Designing a minibinder against a Flammeovirga acyltransferase domain protein

A tyrosine stands on a helix in the middle of this binding site, with hydrophobic side chains around it and the edge of a beta sheet nearby. It belongs to our target, the acyltransferase MbtK/IucB-like conserved domain-containing protein from Flammeovirga sp. SJP92. Every gain, loss and tie described here is a computed estimate, as is every structure, and none is a measurement.

Target sequence: MVEFYYAPKDRVGQHYDAKIGDYGFHILAGPKEMVISQFTTHIFVYLLTFLFQQEEVERVVVEPDVNNEKIHVLNKRAGFIYDKKIEFEEKTAFLAFNNRSSFQKALDNIQLP

Starting binder, 81 residues long: MEEEELEEIEEEEKEFIKFLIEIINHVRFRDEKTKKYQDFLKKFRDLFISLINEAKLEEKPENLPEFIYDYLKKSFKKIKN

Structure prediction before any mutation:
Amino acid sequence: MVEFYYAPKDRVGQHYDAKIGDYGFHILAGPKEMVISQFTTHIFVYLLTFLFQQEEVERVVVEPDVNNEKIHVLNKRAGFIYDKKIEFEEKTAFLAFNNRSSFQKALDNIQLP
Amino acid sequence: MEEEELEEIEEEEKEFIKFLIEIINHVRFRDEKTKKYQDFLKKFRDLFISLINEAKLEEKPENLPEFIYDYLKKSFKKIKN
């Protein structure tokens, strides 16, 4: 399941200077041990392509759990630039951002499996 | 072994499409401003429909995930900003 959110109205917006154009997404896996397929990069590209097609989306934000090593590889591959750690009640997360320039650069460097 | 490899490749393409369909059917917006975000979600699903229609117009691509990636890359490059 994928969940979109508007960062200024989300709890993440309390941890940084959230802008009106800031949107986020969360990929909700099934069982915690669900194997991410070779196509997970394609899913990130789908989500970010869609988001950046929306005029109101200026910047995309994610807050992955610091312990999720696989997601950090995927986020960085998709052009997310990591900023800082933030604390939620249930996890310590990284705060990371993407924009059209960073995503364009990432698209130029992504290699398909 | 070779037949298993062919079935695995075809099975992986089916798994990718199933995963994308699962996302399309269960995608949500956390905020309750429903009309704006329902239009947002409709546009999200429309991108999937556009991908499928484009794949049908081609001579059935041999690697559907690669075709989808190339289509998405082209779609993004059409964006001025």

That tyrosine is the target's Y46. The binder lays three helices across the site and pairs a short strand with the target's V2 and F4. Each mutant is compared with the parent sequence, meaning the best design so far, and substitutions always refer to the binder.

What does P65S do in the binder's third helix? Computed binding holds steady. Proline rests against the target's F39 and H42, with a backbone hydrogen bond to H42. Serine keeps that bond and trades the nonpolar contacts for another hydrogen bond to H42, apparently an even exchange. Proline stays.

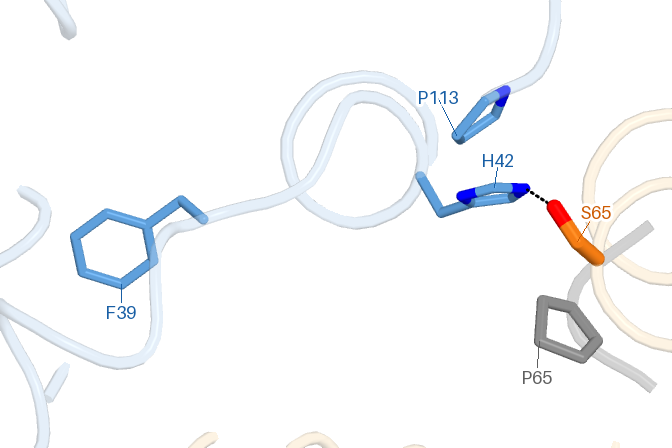
P65S beside the target's F39, H42 and P113, with the old side chain gray, the new one orange and target residues blue. The close-ups each come from a single predicted structure, whose polar contacts are dashed; the text follows the consensus of the predictions, so the two can differ.

How about two loop substitutions together, D31K and I79V? The mutant scores level with the parent sequence and is set aside. Neither aspartate nor lysine at 31 keeps hold of the target. At 79, the shorter valine still meets the target's Q53 but no longer reaches F52.

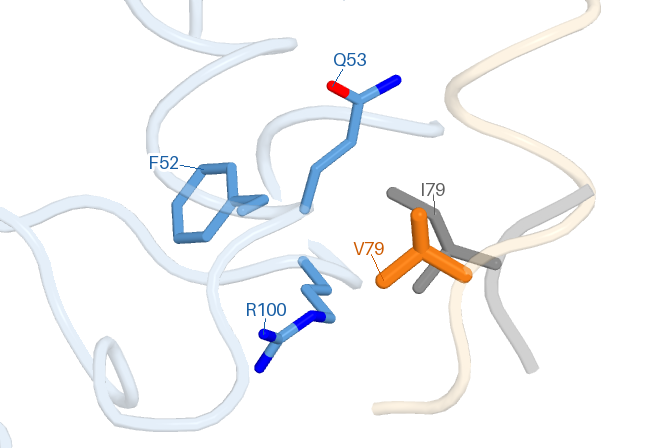
I79V with the target's F52, Q53 and R100.

What happens with Y69L, in the third helix? Predicted binding is essentially unchanged. Tyrosine lies against the target's V45, L107, I110 and L112 and hydrogen bonds to the L107 backbone. Leucine retains only V45 and L112, but the binder's K73 now meets L107, which may compensate. The parent sequence keeps its tyrosine.

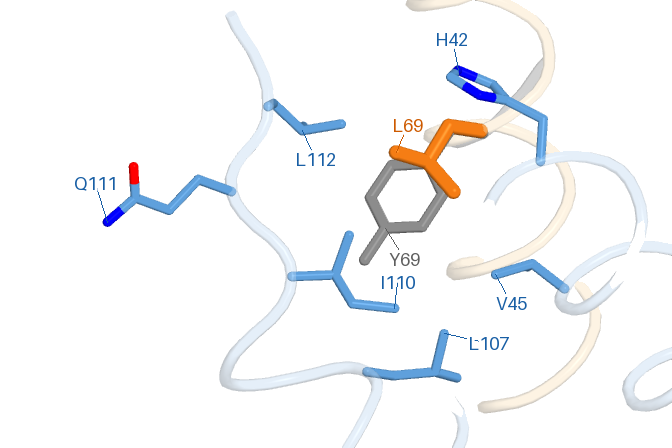
Y69L among the target's H42, V45, L107, I110 and L112.

Does E66Q, removing a charge from the same helix, matter? It makes no real difference to computed binding. Glutamate and glutamine both just graze the target's H42 and L112, so the charge probably has little to do here. The substitution is dropped.

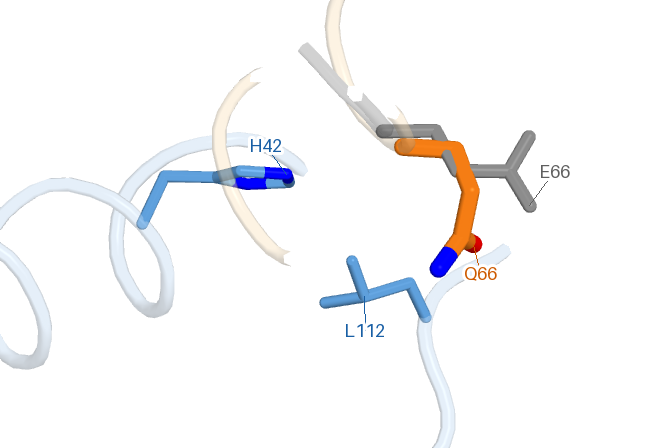
E66Q near the target's H42 and L112.

What does I23V do in the first helix? The mutant scores about the same. Isoleucine touches the target's V2 and I43, while valine, a carbon shorter, touches only V2. That trim seems tolerable, but it is not adopted.

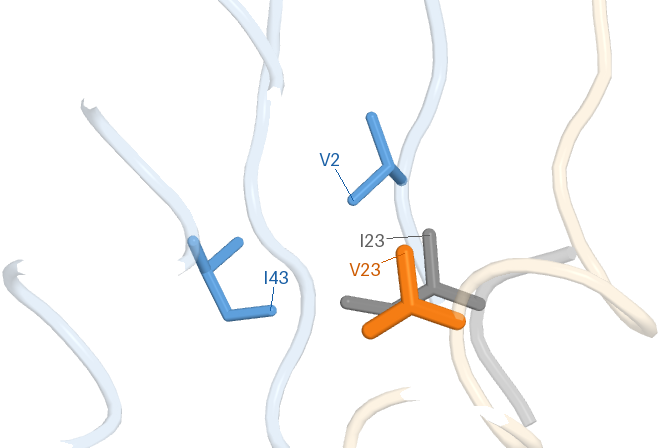
I23V with the target's V2 and I43.

What if F19W in the first helix is paired with F29Q in the strand? Computed binding goes down sharply, and the model cannot place the binder reliably. In the parent sequence, F19 leans on the target's I43, and F29 lies over its F4, Y5, Y6 and Y23. Tryptophan may be too bulky, or glutamine a poor partner for those rings, but this discarded pair cannot tell us which.

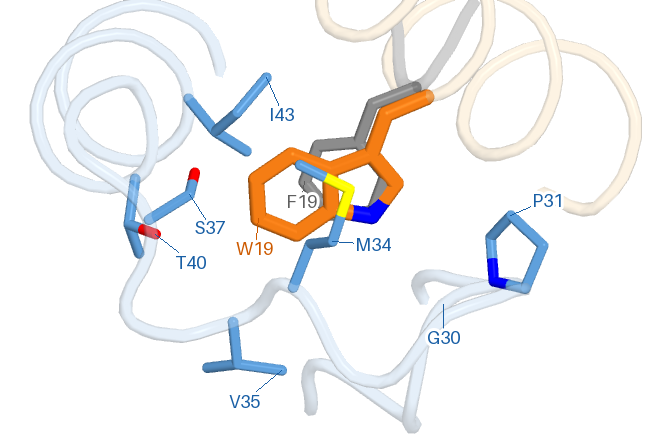
F19W with nearby target residues, including M34, T40 and I43.

How does L47R in the second helix fare alongside Y69F? The result is a tie in predicted binding, so neither is kept. L47 sits against the target's Y46 and F50. Arginine still meets F50, lies along T49, and hydrogen bonds to T49 and the Y46 backbone. Phenylalanine at 69 preserves the tyrosine's hydrophobic contacts but has no hydroxyl to bond with the target's L107. Gains and losses could be cancelling.

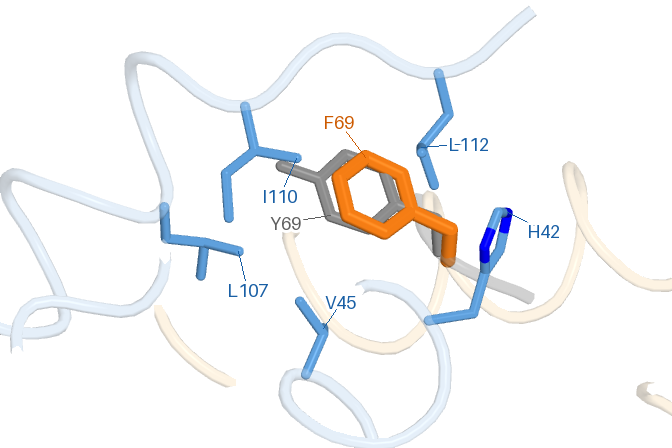
Y69F with the target's H42, V45, L107, I110 and L112.

What about K33Q, early in the second helix? Computed binding stays where it was. Neither side chain makes a lasting contact with the target in these models, which probably explains the indifference. Lysine remains.

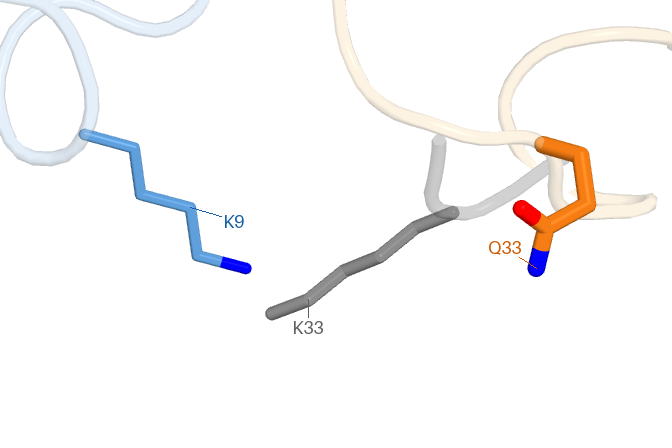
K33Q and the target's K9.

What comes of S75L, in the third helix? This mutant is a better predicted binder. Serine only brushes the target's T49 and Q53, and so does leucine, so the contacts do not explain the gain. Leucine generally favors helices more than serine does and might steady this one. S75L enters the parent sequence.

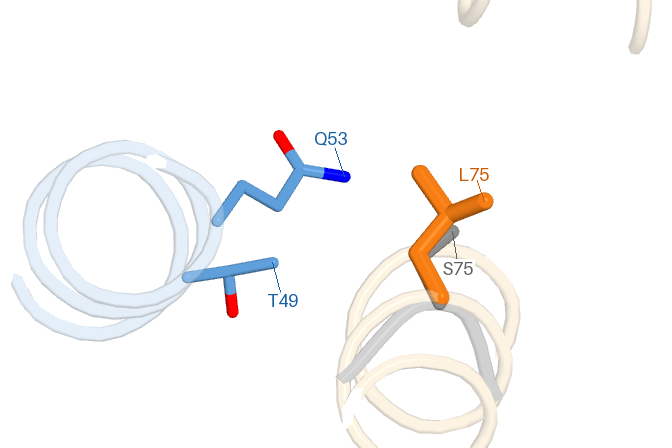
S75L beside the target's T49 and Q53.

What is the effect of L51R, in the second helix? The mutant scores far below the parent sequence, with no trustworthy bound arrangement. Leucine at 51 touches the target's Y46. A long, charged arginine plausibly disrupts the hydrophobic surroundings of that ring, or the binder's own core. Leucine is retained.

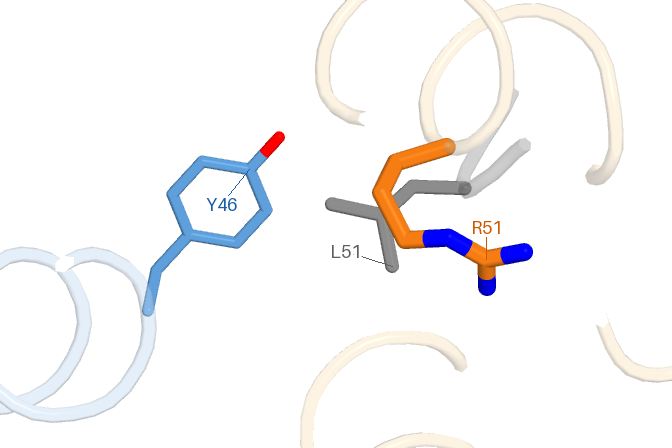
L51R and the target's Y46.

What happens when F44A shortens a side chain in that helix? Computed binding goes down a long way. F44 reaches the target's F4, Y46, L47 and F50, whereas alanine hardly meets even Y46. The binder's D31 picks up the target's Y5 and Y6, but F29 and F40 lose some aromatic partners. The ring seems to fill a central space between the target's sheet and helix, and it stays.

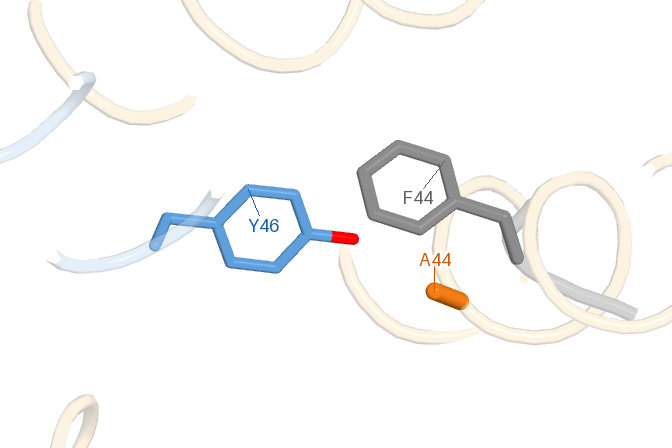
F44A near the target's Y46, with the old binder laid onto the new pose.

And F44A combined with L47I? This mutant is a poorer predicted binder too, though by less than F44A alone. Alanine again only skims the target's Y46, isoleucine gives up leucine's contacts with Y46 and F50, and the binder shifts. The missing ring is the likely cost, and the contacts leave the milder drop unexplained. Both substitutions are discarded.

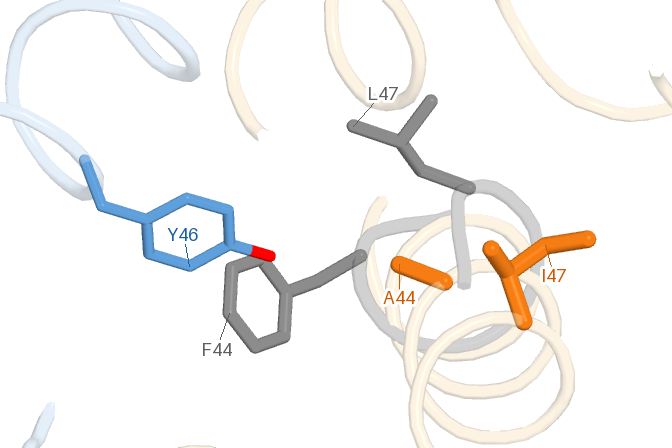
F44A and L47I near the target's Y46, with the old binder laid onto the new pose.

What does L47K do on its own? Computed binding goes down steeply. Lysine keeps the target's F50 but loses Y46, and the binder moves. A salt bridge forms between its R30 and the target's E63, while its P65 slips off the target's F39 and H42. Charge alone is an unconvincing explanation, since arginine was tolerated here alongside Y69F, so the displacement may be what hurts. Lysine is not adopted.

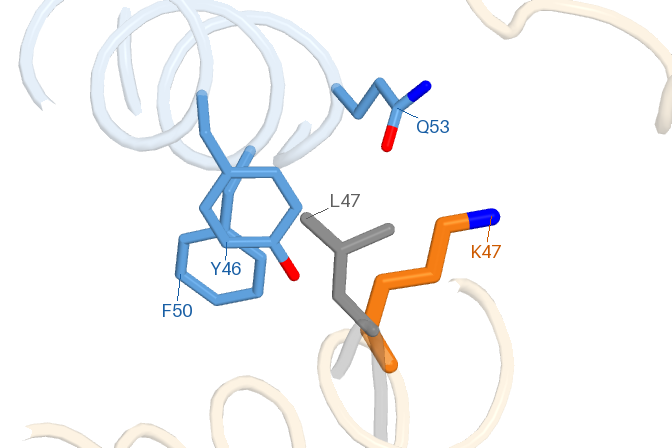
L47K with the target's Y46, F50 and Q53.

What about F48Y, one position along? The mutant scores on a par with the parent sequence. Both rings lie against the target's Y46, and both residues hydrogen bond to it through their backbone. The added hydroxyl seems to change little, and phenylalanine stays.

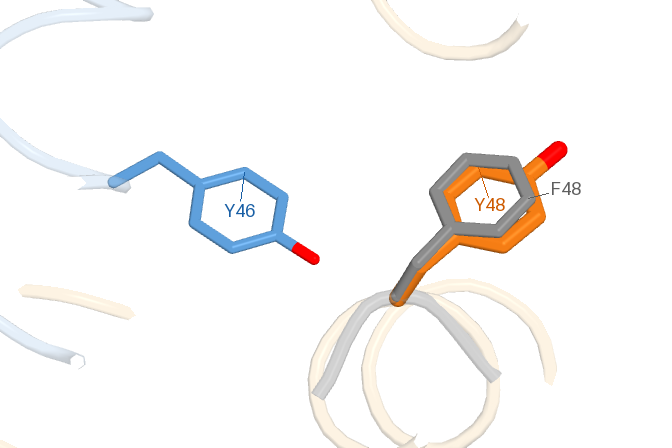
F48Y against the target's Y46.

And F48E at the same position? This one scores below the parent sequence and is dropped. Glutamate keeps the backbone hydrogen bond to the target's Y46 but loses the side-chain contact, and the binder's F44 loses its own backbone bond to Y46. Together with the tyrosine result, this suggests that the position prefers a ring to a carboxylate.

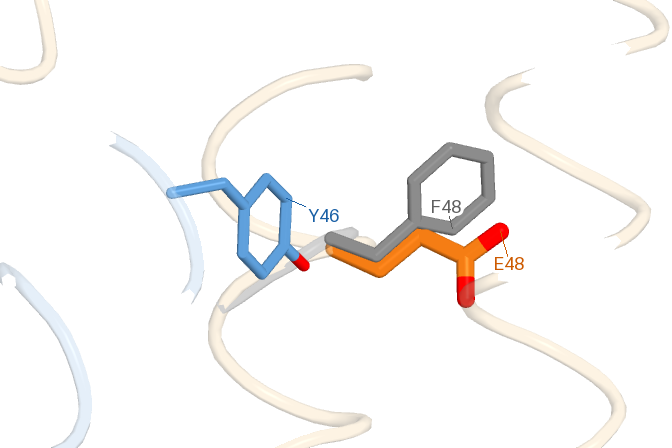
F48E beside the target's Y46.

How do the loop substitutions R30K and K80P perform together? Computed binding goes up. Like arginine, K30 lies against the target's E3 and Y5, bonds backbone to backbone with F4 and forms a salt bridge with D10. It loses the salt bridge to E3 and a hydrogen bond to the target's H26. Proline at 80 gives up lysine's contact with the target's Q104. These losses do not account for a gain, and neither substitution can be credited alone. Both join S75L in the parent sequence.

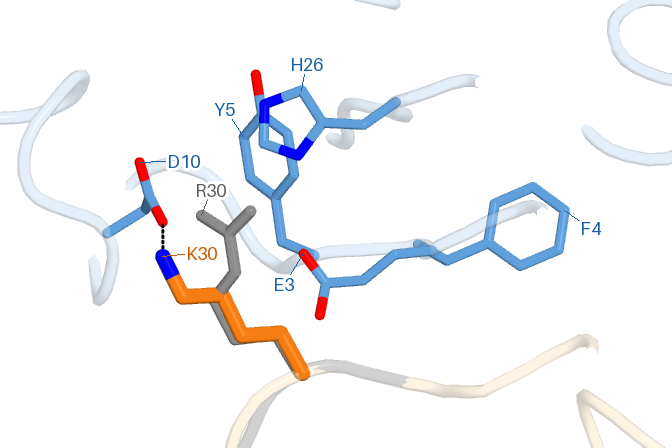
R30K with the target's E3, F4, Y5, D10 and H26.

What does F29V do in the strand? The mutant is a poorer predicted binder. Phenylalanine spans the target's F4, Y5, Y6 and Y23, while valine just grazes F4. Valine suits strands well, but is probably too small to cover this aromatic patch. F29 is kept.

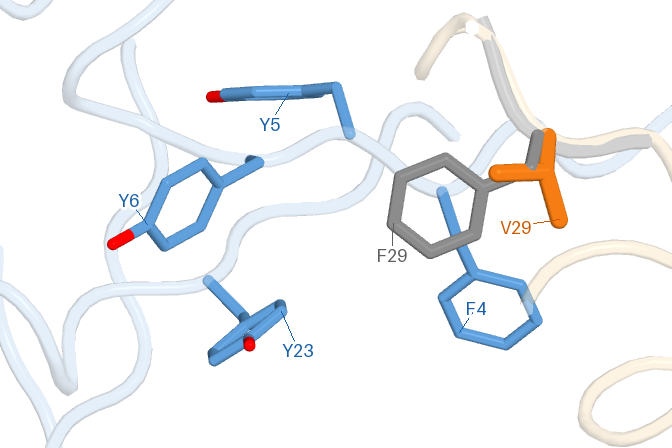
F29V with the target's F4, Y5, Y6 and Y23.

What happens with L47N, in the second helix? Computed binding goes up, and the substitution is kept. Asparagine gives up leucine's contacts with the target's Y46 and F50 and makes no steady ones of its own. Elsewhere, the binder's F19, I24 and H26 gain contacts with the target's F39, Y46 and V2, respectively, while others, including its E12 bond to the target's Q38, disappear. Given the mixed results with arginine, isoleucine and lysine, position 47 may act through how the whole binder settles.

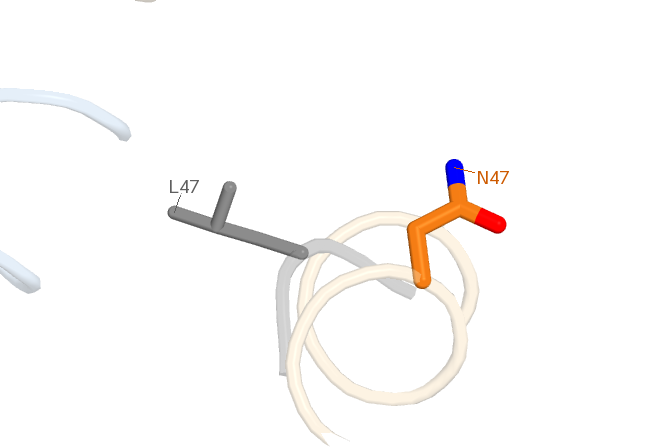
L47N, with the old binder laid onto the new pose and no target residue close enough to be drawn.

The best design carries R30K, L47N, S75L and K80P. It is a far better predicted binder than the start, and its interface is modelled with confidence.

Final sequence: MEEEELEEIEEEEKEFIKFLIEIINHVRFKDEKTKKYQDFLKKFRDNFISLINEAKLEEKPENLPEFIYDYLKKLFKKIPN

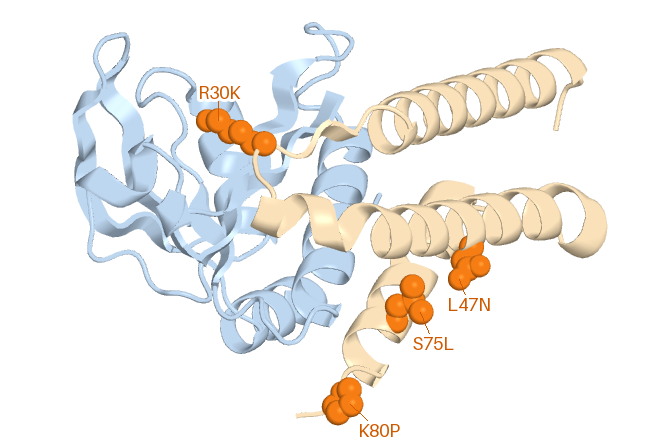
The whole final complex, with the target pale blue, the binder pale orange and the side chains that differ from the start as orange spheres.

So what does this target want? The predictions favor hydrophobic cover around its Y46 and F50: a large ring at binder position 44, phenylalanine or tyrosine at 48, and leucine over arginine at 51. At the sheet edge, they favor phenylalanine over valine at 29, facing the target's F4. The final model also has backbone pairing through binder residues 26, 28 and 30, a salt bridge from K30 to the target's D10, and contacts from binder residues 31 to 37 around the target's Y6, Y23 and E56.

On the flanks, the binder's F16 meets the target's F39 and H42, and its F76 sits among the target's F52, F103 and L107, though neither was varied. Position 69 accepts leucine as well as tyrosine, and the substitutions tried at 23, 33, 65 and 66 change little.

Away from close contact, the predictions favor leucine at 75, asparagine at 47, and K30 together with P80, a reminder that more contacts need not mean better computed binding. They argue against alanine at 44, valine at 29, lysine at 47, glutamate at 48, arginine at 51, and the pairing of F19W with F29Q.